# Mutating a nanobody against a response regulatory domain

The target was a response regulatory domain-containing protein.

Target sequence: MNLYILEDSVLIQNRLIRLVEEVPGMHVLGVASDMGSAYQALLGNDADALILDIQLADGNGLQLLKNIKQSKPGIKVVVLTNHVTEDNRLHAMRAGADGFLDKSTDFSLLQDYLLRWQQPDSNHQIN

Starting nanobody, numbered sequentially along the chain: EVQLVESGGGVVQPGGSLRLSCVASRITVSTRSMAWYRQTPGNQRDWLATIGRKGIISYADSVKGRFTVSRDNAKNTVYLQMNSLRPEDTALYYCRDLRDDYWGQGTLVTVSS

A model of the two together, with the target as the first chain:
Amino acid sequence: MNLYILEDSVLIQNRLIRLVEEVPGMHVLGVASDMGSAYQALLGNDADALILDIQLADGNGLQLLKNIKQSKPGIKVVVLTNHVTEDNRLHAMRAGADGFLDKSTDFSLLQDYLLRWQQPDSNHQIN
Amino acid sequence: EVQLVESGGGVVQPGGSLRLSCVASRITVSTRSMAWYRQTPGNQRDWLATIGRKGIISYADSVKGRFTVSRDNAKNTVYLQMNSLRPEDTALYYCRDLRDDYWGQGTLVTVSS
Repeated sequence: MNLYILEDSVLIQNRLIRLVEEVPGMHVLGVASDMGSAYQALLGNDADALILDIQLADGNGLQLLKNIKQSKPGIKVVVLTNHVTEDNRLHAMRAGADGFLDKSTDFSLLQDYLLRWQQPDSNHQIN
Repeated sequence: EVQLVESGGGVVQPGGSLRLSCVASRITVSTRSMAWYRQTPGNQRDWLATIGRKGIISYADSVKGRFTVSRDNAKNTVYLQMNSLRPEDTALYYCRDLRDDYWGQGTLVTVSS
């Protein structure tokens, strides 16, 4: 799966790149630090997944999430942010996010999401 | 058989420049996202840059402003222009087809003082 990263911190970008490339079957397609660059890149590339920070220097990434889900409804999106509020979580999930994670505490959970996205949905029903 | 063949590596002094080429056979580079990676001994391959099938380019921060990716569709070739080279750029450089996950064998770049 090819993954795009939208994050304006270079230190966090570098950490995310290493984390993604460590997951078998995941590959970094690119990075962006702003919504305009990210939107153009996602339209121009075959991205399967997106890691999205909603607090960006050029605005709120939730608007980008909405636009991207309209253009690429099958893209997997996890929001990774320091601005973990119930309001942000609700807006992200309503816009079509597949997960909402705290940068400060949940980096290891991000790898769990990436691994799950490469597996079929659980289809075992308890009989 | 699909092949990606990197060339243009060599020995260069700090501040120097090199242009790497990745010539593809049995795939068409213009229909795929193509990427450059590098690897030092004992480490995983590091992503450097991607050129998307529609021509959108992304760079890792460590090379942004110094390296430039381009594509020549007529020659079925992807390039990496490397400027302002530093000793830490010493590595084996690979191109990769991100659609079907093909790798080249790599070309060695050595930046020595």

All structures and mutation effects described here came from computational prediction, and none was measured.

## 1. I56->N/D101->Y

In the starting nanobody, the first template, CDR2 residue I56 rested against target A41 and G44, while D101 in CDR3 grazed target H27. The modelled interaction became far weaker, and the variant had no reliable placement on the target. Neither mutation could be blamed individually.

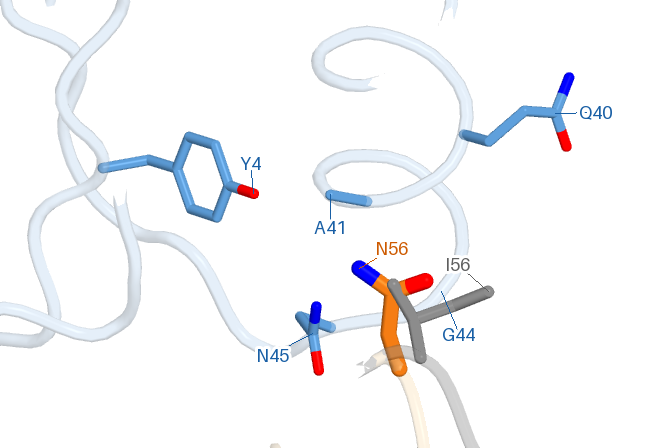
I56->N near target Y4, Q40, A41, G44 and N45, with the old side chain gray, the new one orange and target residues blue. Here and below, any dashes link polar atoms that lie close in one sampled model; the description keeps to bonds found in a majority of the models.

## 2. S33->R/I56->L/R96->K

S33 in CDR1 brushed target L29, I56 lay against target A41 and G44, and R96 in CDR3 packed against and hydrogen-bonded to target H27. Together the mutations weakened the predicted interaction and left the binding geometry uncertain. Arginine may have crowded position 33, though the other changes could also have contributed.

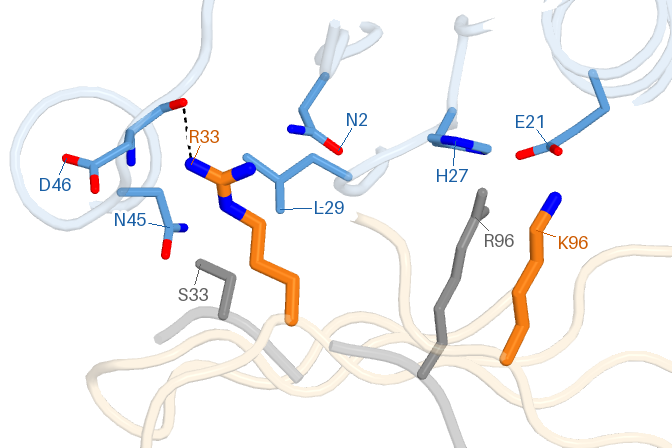
S33->R and R96->K near target N2, E21, H27, L29, N45 and D46.

## 3. I56->S

This mutation shortened the side chain covering A41 and G44 on a target helix. The modelled interaction was essentially unchanged, and the template was kept. S56 still met A41, and nanobody L98 gained packing against target L29, so a large hydrophobic residue seemed dispensable at position 56.

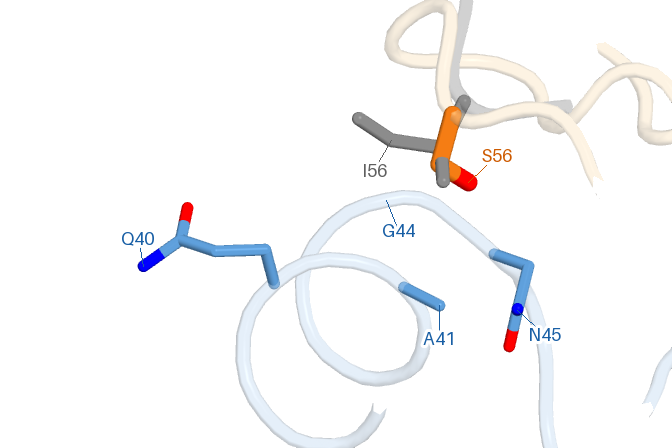
I56->S beside target Q40, A41, G44 and N45.

## 4. G52->I

G52 in CDR2 made only glancing contact with target N45. With isoleucine there, the predicted interaction was weaker and no dependable complex emerged. A branched side chain probably needed more room than the site offered.

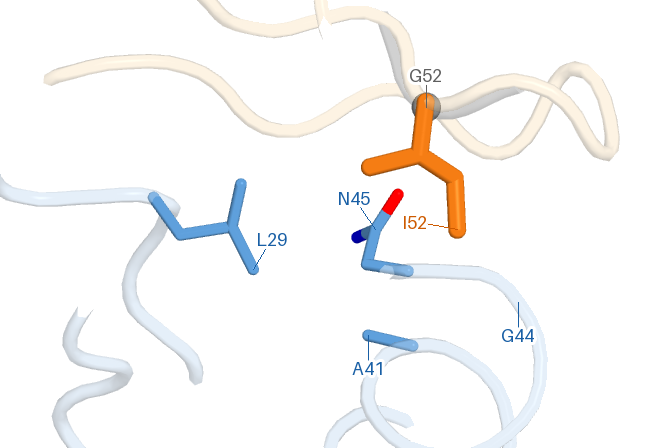
G52->I laid onto the template's pose, near target L29, A41, G44 and N45.

## 5. K54->T/R96->H

K54 in CDR2 leaned on target G44, and R96 hydrogen-bonded to target H27. Replacing both weakened the modelled interaction sharply. The variant could not be placed with confidence, so contacts offered no explanation.

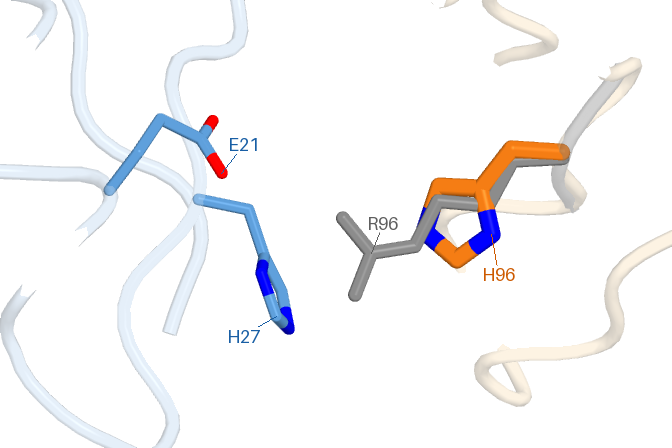
R96->H laid onto the template's pose, near target E21 and H27.

## 6. K54->G/I57->P/D101->S

K54 packed against target G44, I57 had no consistent partner, and D101 skimmed target H27. The predicted interaction grew stronger, and this variant became the template.

The G54 backbone now hydrogen-bonded to the backbone of target G44 and to target N45, while P57 and S101 made no steady contact. Glycine plausibly let CDR2 settle against the end of the helix. Proline may also have stiffened the loop, and the contributions were not separated.

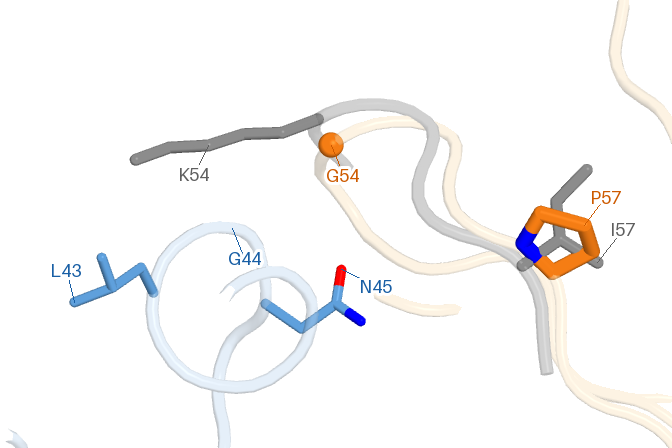
K54->G and I57->P with target L43, G44 and N45.

## 7. S33->N

In the new template, S33 hydrogen-bonded to target D46. Asparagine made the modelled interaction much stronger and was carried forward.

N33 hydrogen-bonded to target N2 and the backbone of target N45, and packed against target L29, although nanobody R53 lost its packing on D46. An amide reaches farther than a serine hydroxyl and has separate donor and acceptor atoms, which probably let it bridge a target strand and the neighbouring loop.

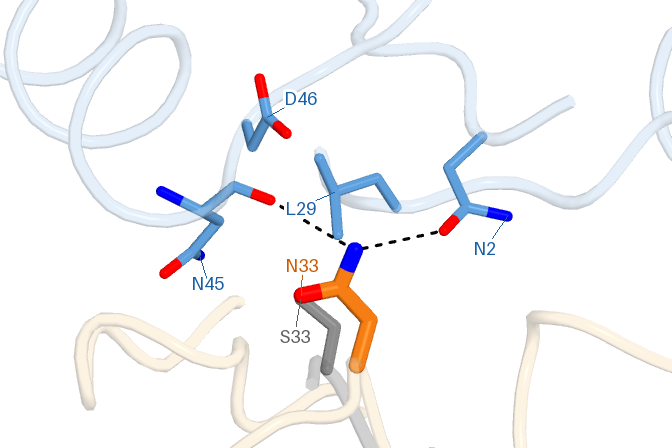
S33->N among target N2, L29, N45 and D46.

## 8. R53->S/D100->G

R53 in CDR2 lay against target N45 and formed a salt bridge with target D46, whereas D100 in CDR3 had no lasting contact. The pair strengthened the predicted interaction, and both mutations entered the template.

S53 hydrogen-bonded to the D46 backbone, and nanobody N33 moved its backbone partner from N45 to D46. G100 made no steady contact, but its neighbour R99 gained salt bridges to target D46 and D48, while nanobody R96 lost its hold on target H27. Removing a competing arginine, an adjacent negative charge, or both may have freed R99 to engage this acidic loop.

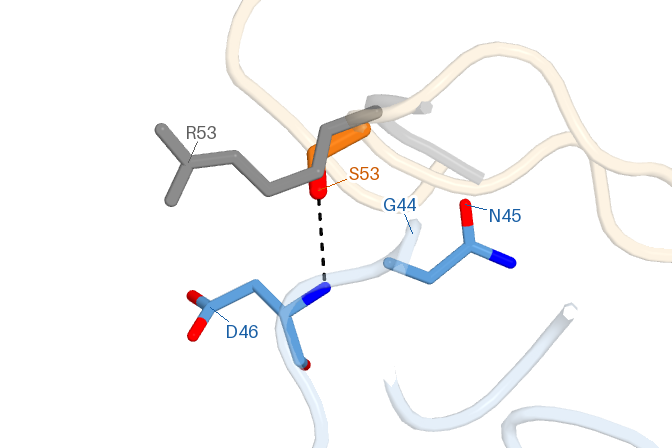
R53->S beside target G44, N45 and D46.

## 9. G54->R/I56->F

G54 made backbone hydrogen bonds to target G44 and N45; I56 covered target A41 and G44 and also bonded to N45 through its backbone. The modelled interaction was far weaker with these larger residues.

R54 touched G44 and bonded to the backbone of target L43, but both of glycine's hydrogen bonds were gone. F56 kept its backbone bond while its packing shifted from A41 to N45. The lost bonds at position 54 were a plausible cause, though phenylalanine's bulk may have mattered too.

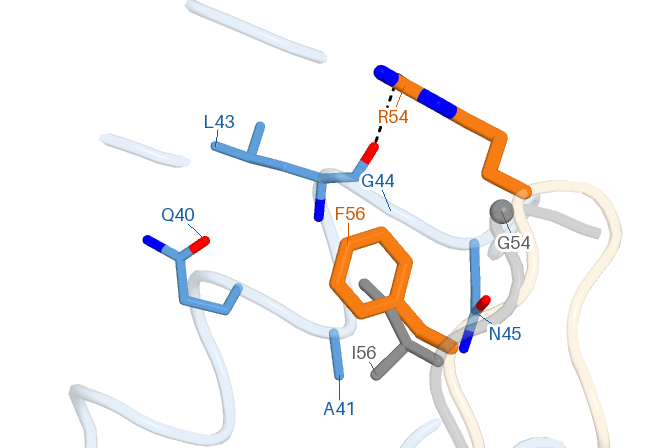
G54->R and I56->F near target Q40, A41, L43, G44 and N45.

## 10. L98->S

L98 in CDR3 packed against target N2 and H27, with a backbone hydrogen bond to N2. Serine left the predicted interaction much weaker.

S98 scarcely reached either residue, and nanobody R99 lost its salt bridge to target D48. Renewed contact between nanobody R96 and H27 did not compensate. Leucine probably anchored CDR3 on these strand residues and so helped position R99.

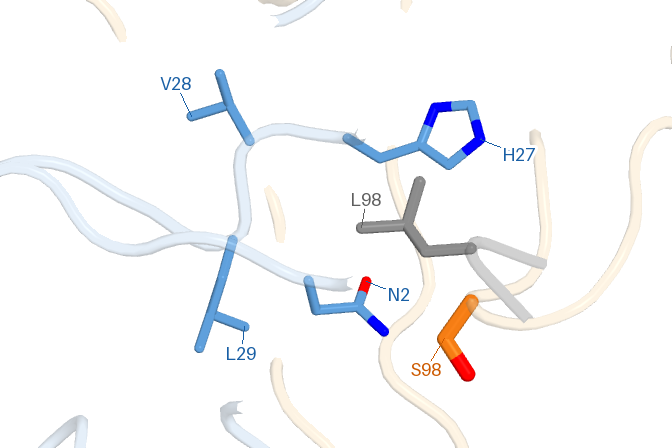
L98->S facing target N2, H27, V28 and L29.

## 11. N33->S/G54->F/S58->G

N33 linked target N2, L29 and D46, and G54 bonded to target G44 and N45. S58 sat against target G30 and hydrogen-bonded to the backbone of target V31. A large weakening of the modelled interaction followed, with no well-defined complex. Undoing the favourable asparagine likely contributed, but all three mutations altered hydrogen-bonding positions.

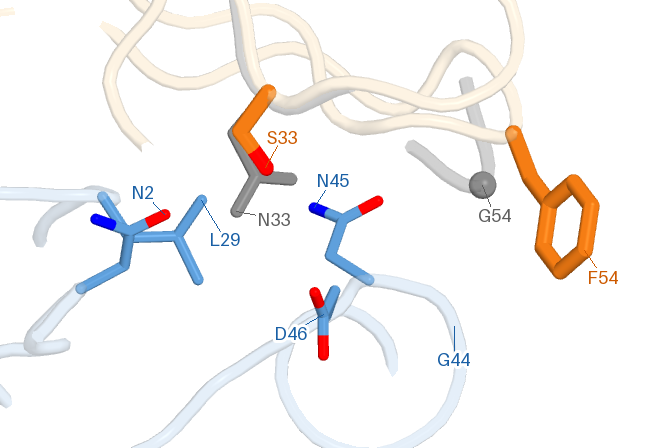
N33->S and G54->F laid onto the template's pose, near target N2, L29, G44, N45 and D46.

## 12. G55->A/L98->V/R99->Y

G55 lightly touched target N45, L98 rested on target N2 and H27, and R99 paired with target D46 and D48. The predicted interaction came out far weaker, and the nanobody's position was unresolved. Tyrosine cannot replace arginine's charge, and valine has less reach than leucine, so either could have hurt; alanine's effect remained unknown.

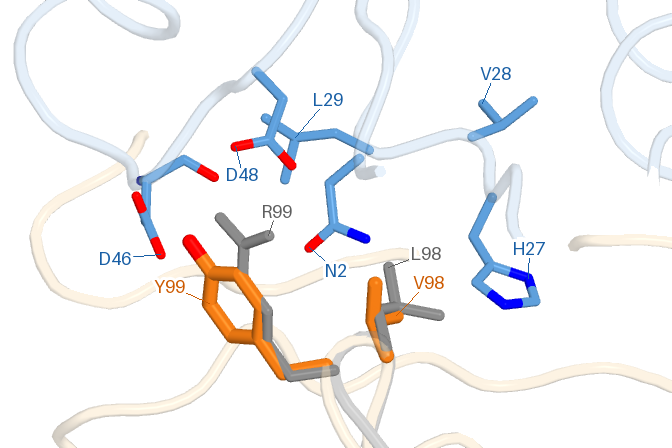
L98->V and R99->Y laid onto the template's pose, near target N2, H27, L29, D46 and D48.

## 13. G52->Y

G52 sat just within reach of target L29 and N45. Tyrosine greatly weakened the modelled interaction, leaving no trustworthy binding geometry. As with isoleucine, the likely problem was bulk where CDR2 approached the target.

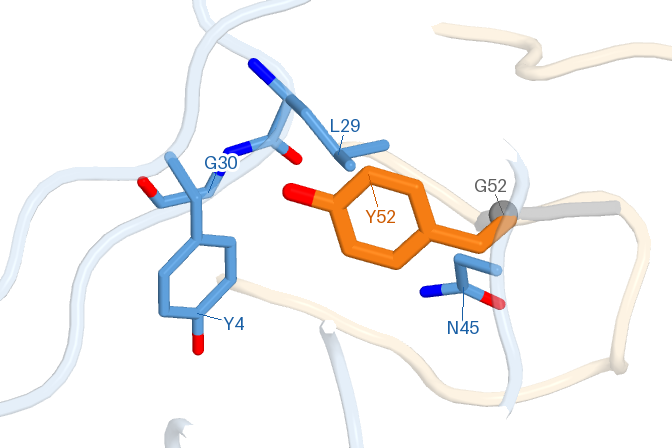
G52->Y laid onto the template's pose, near target Y4, L29, G30 and N45.

## 14. R96->H

By this stage R96 only grazed target H27. The predicted interaction held about steady, and the template retained arginine.

H96 packed against H27, nanobody Y37 gained a hydrogen bond to the same residue, and nanobody R99 met target N2, all without clear benefit. This tolerance cast suspicion on K54->T in variant 5, although R96 had been more engaged in that earlier template and may have mattered more there.

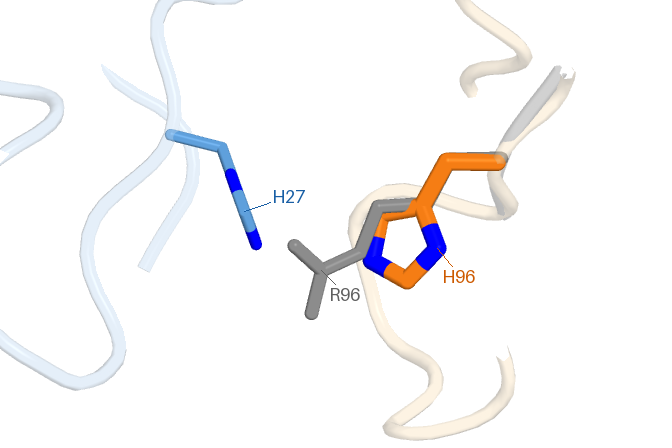
R96->H beside target H27.

## 15. G52->L

Leucine replaced the glycine that skirted target L29 and N45. The result was a far weaker modelled interaction and no reliable pose. Isoleucine, tyrosine and leucine had now all done harm here, which suggested a shortage of space or a backbone conformation best suited to glycine.

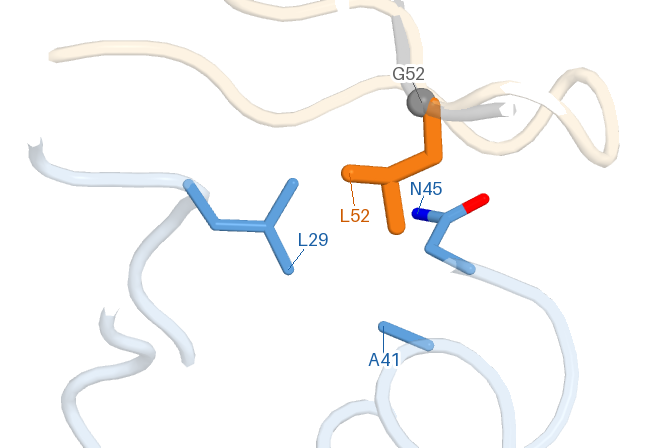
G52->L laid onto the template's pose, near target L29, A41 and N45.

## 16. R99->G

R99 formed salt bridges with target D46 and D48. Without its side chain, the predicted interaction weakened greatly. G99 merely brushed target N2, and nanobody R96 returned to target H27 without making up the loss. The charge pairing therefore appeared important, though glycine may also have loosened CDR3.

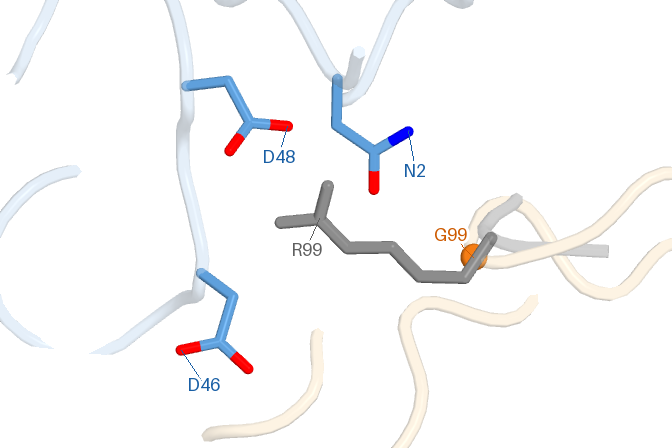
R99->G near target N2, D46 and D48.

## 17. N33->R

N33 hydrogen-bonded to target N2 and the backbone of target D46 while packing against target L29. Arginine gave a much weaker modelled interaction, with no convincing placement. It was probably too long for a site that serine underfilled and asparagine fitted, consistent with variant 2.

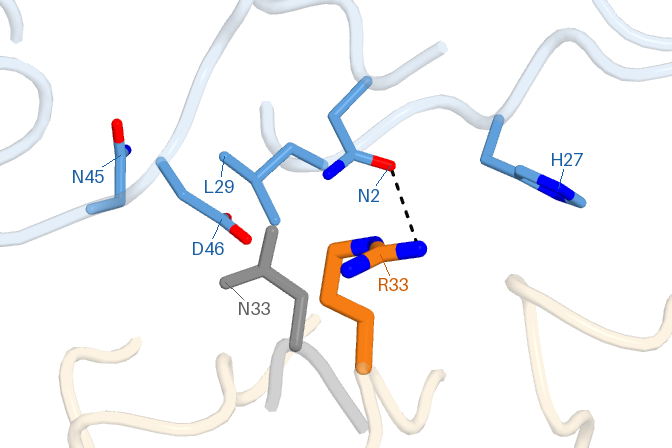
N33->R among target N2, H27, L29, N45 and D46.

## The final design and what the target favours

Variant 8 was the best design, with a predicted interaction far stronger than the starting nanobody's. It carried S33->N/R53->S/K54->G/I57->P/D100->G/D101->S.

Final sequence: EVQLVESGGGVVQPGGSLRLSCVASRITVSTRNMAWYRQTPGNQRDWLATIGSGGIPSYADSVKGRFTVSRDNAKNTVYLQMNSLRPEDTALYYCRDLRGSYWGQGTLVTVSS

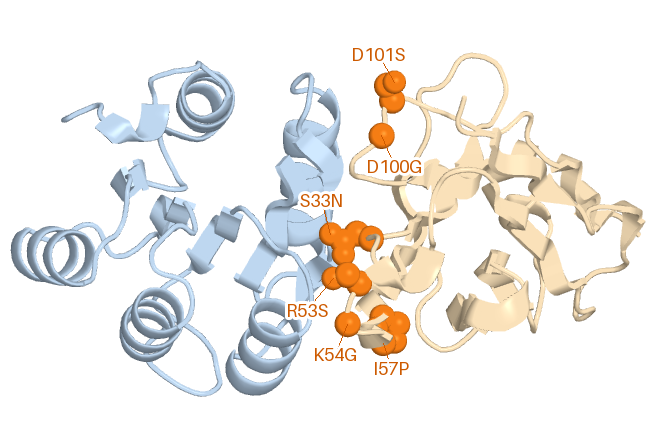
The final complex, with the target pale blue, the nanobody pale orange and side chains that differ from the start as orange spheres.

The predictions favoured three nanobody side chains most clearly, each supported by single mutations. These were a compact amide at 33 to bridge target N2 and the D46 backbone, a hydrophobic leucine at 98 over target N2 and H27, and a positively charged arginine at 99 for target D46 and D48.

In CDR2 they favoured small residues that could lie close to target G44 through D46: glycine at 52 and, on evidence from combined mutations only, serine at 53 and glycine at 54. Serine at 56 and histidine at 96 were tolerated in the templates where each was tried alone.

The rest of the interface persisted from the start. Nanobody W47 packed against target I17, V28, G30 and V31, nanobody Y37 bonded to target E21, and nanobody D61 touched target V10. Nanobody T50 and S58 bonded to the target backbone at L29 and V31. None was mutated alone, so their importance was inferred only from contacts.

The predictions argued against bulk at 52, arginine at 33, and trimming the side chains at 98 or 99. Less certainly, they also disfavoured large residues at 54.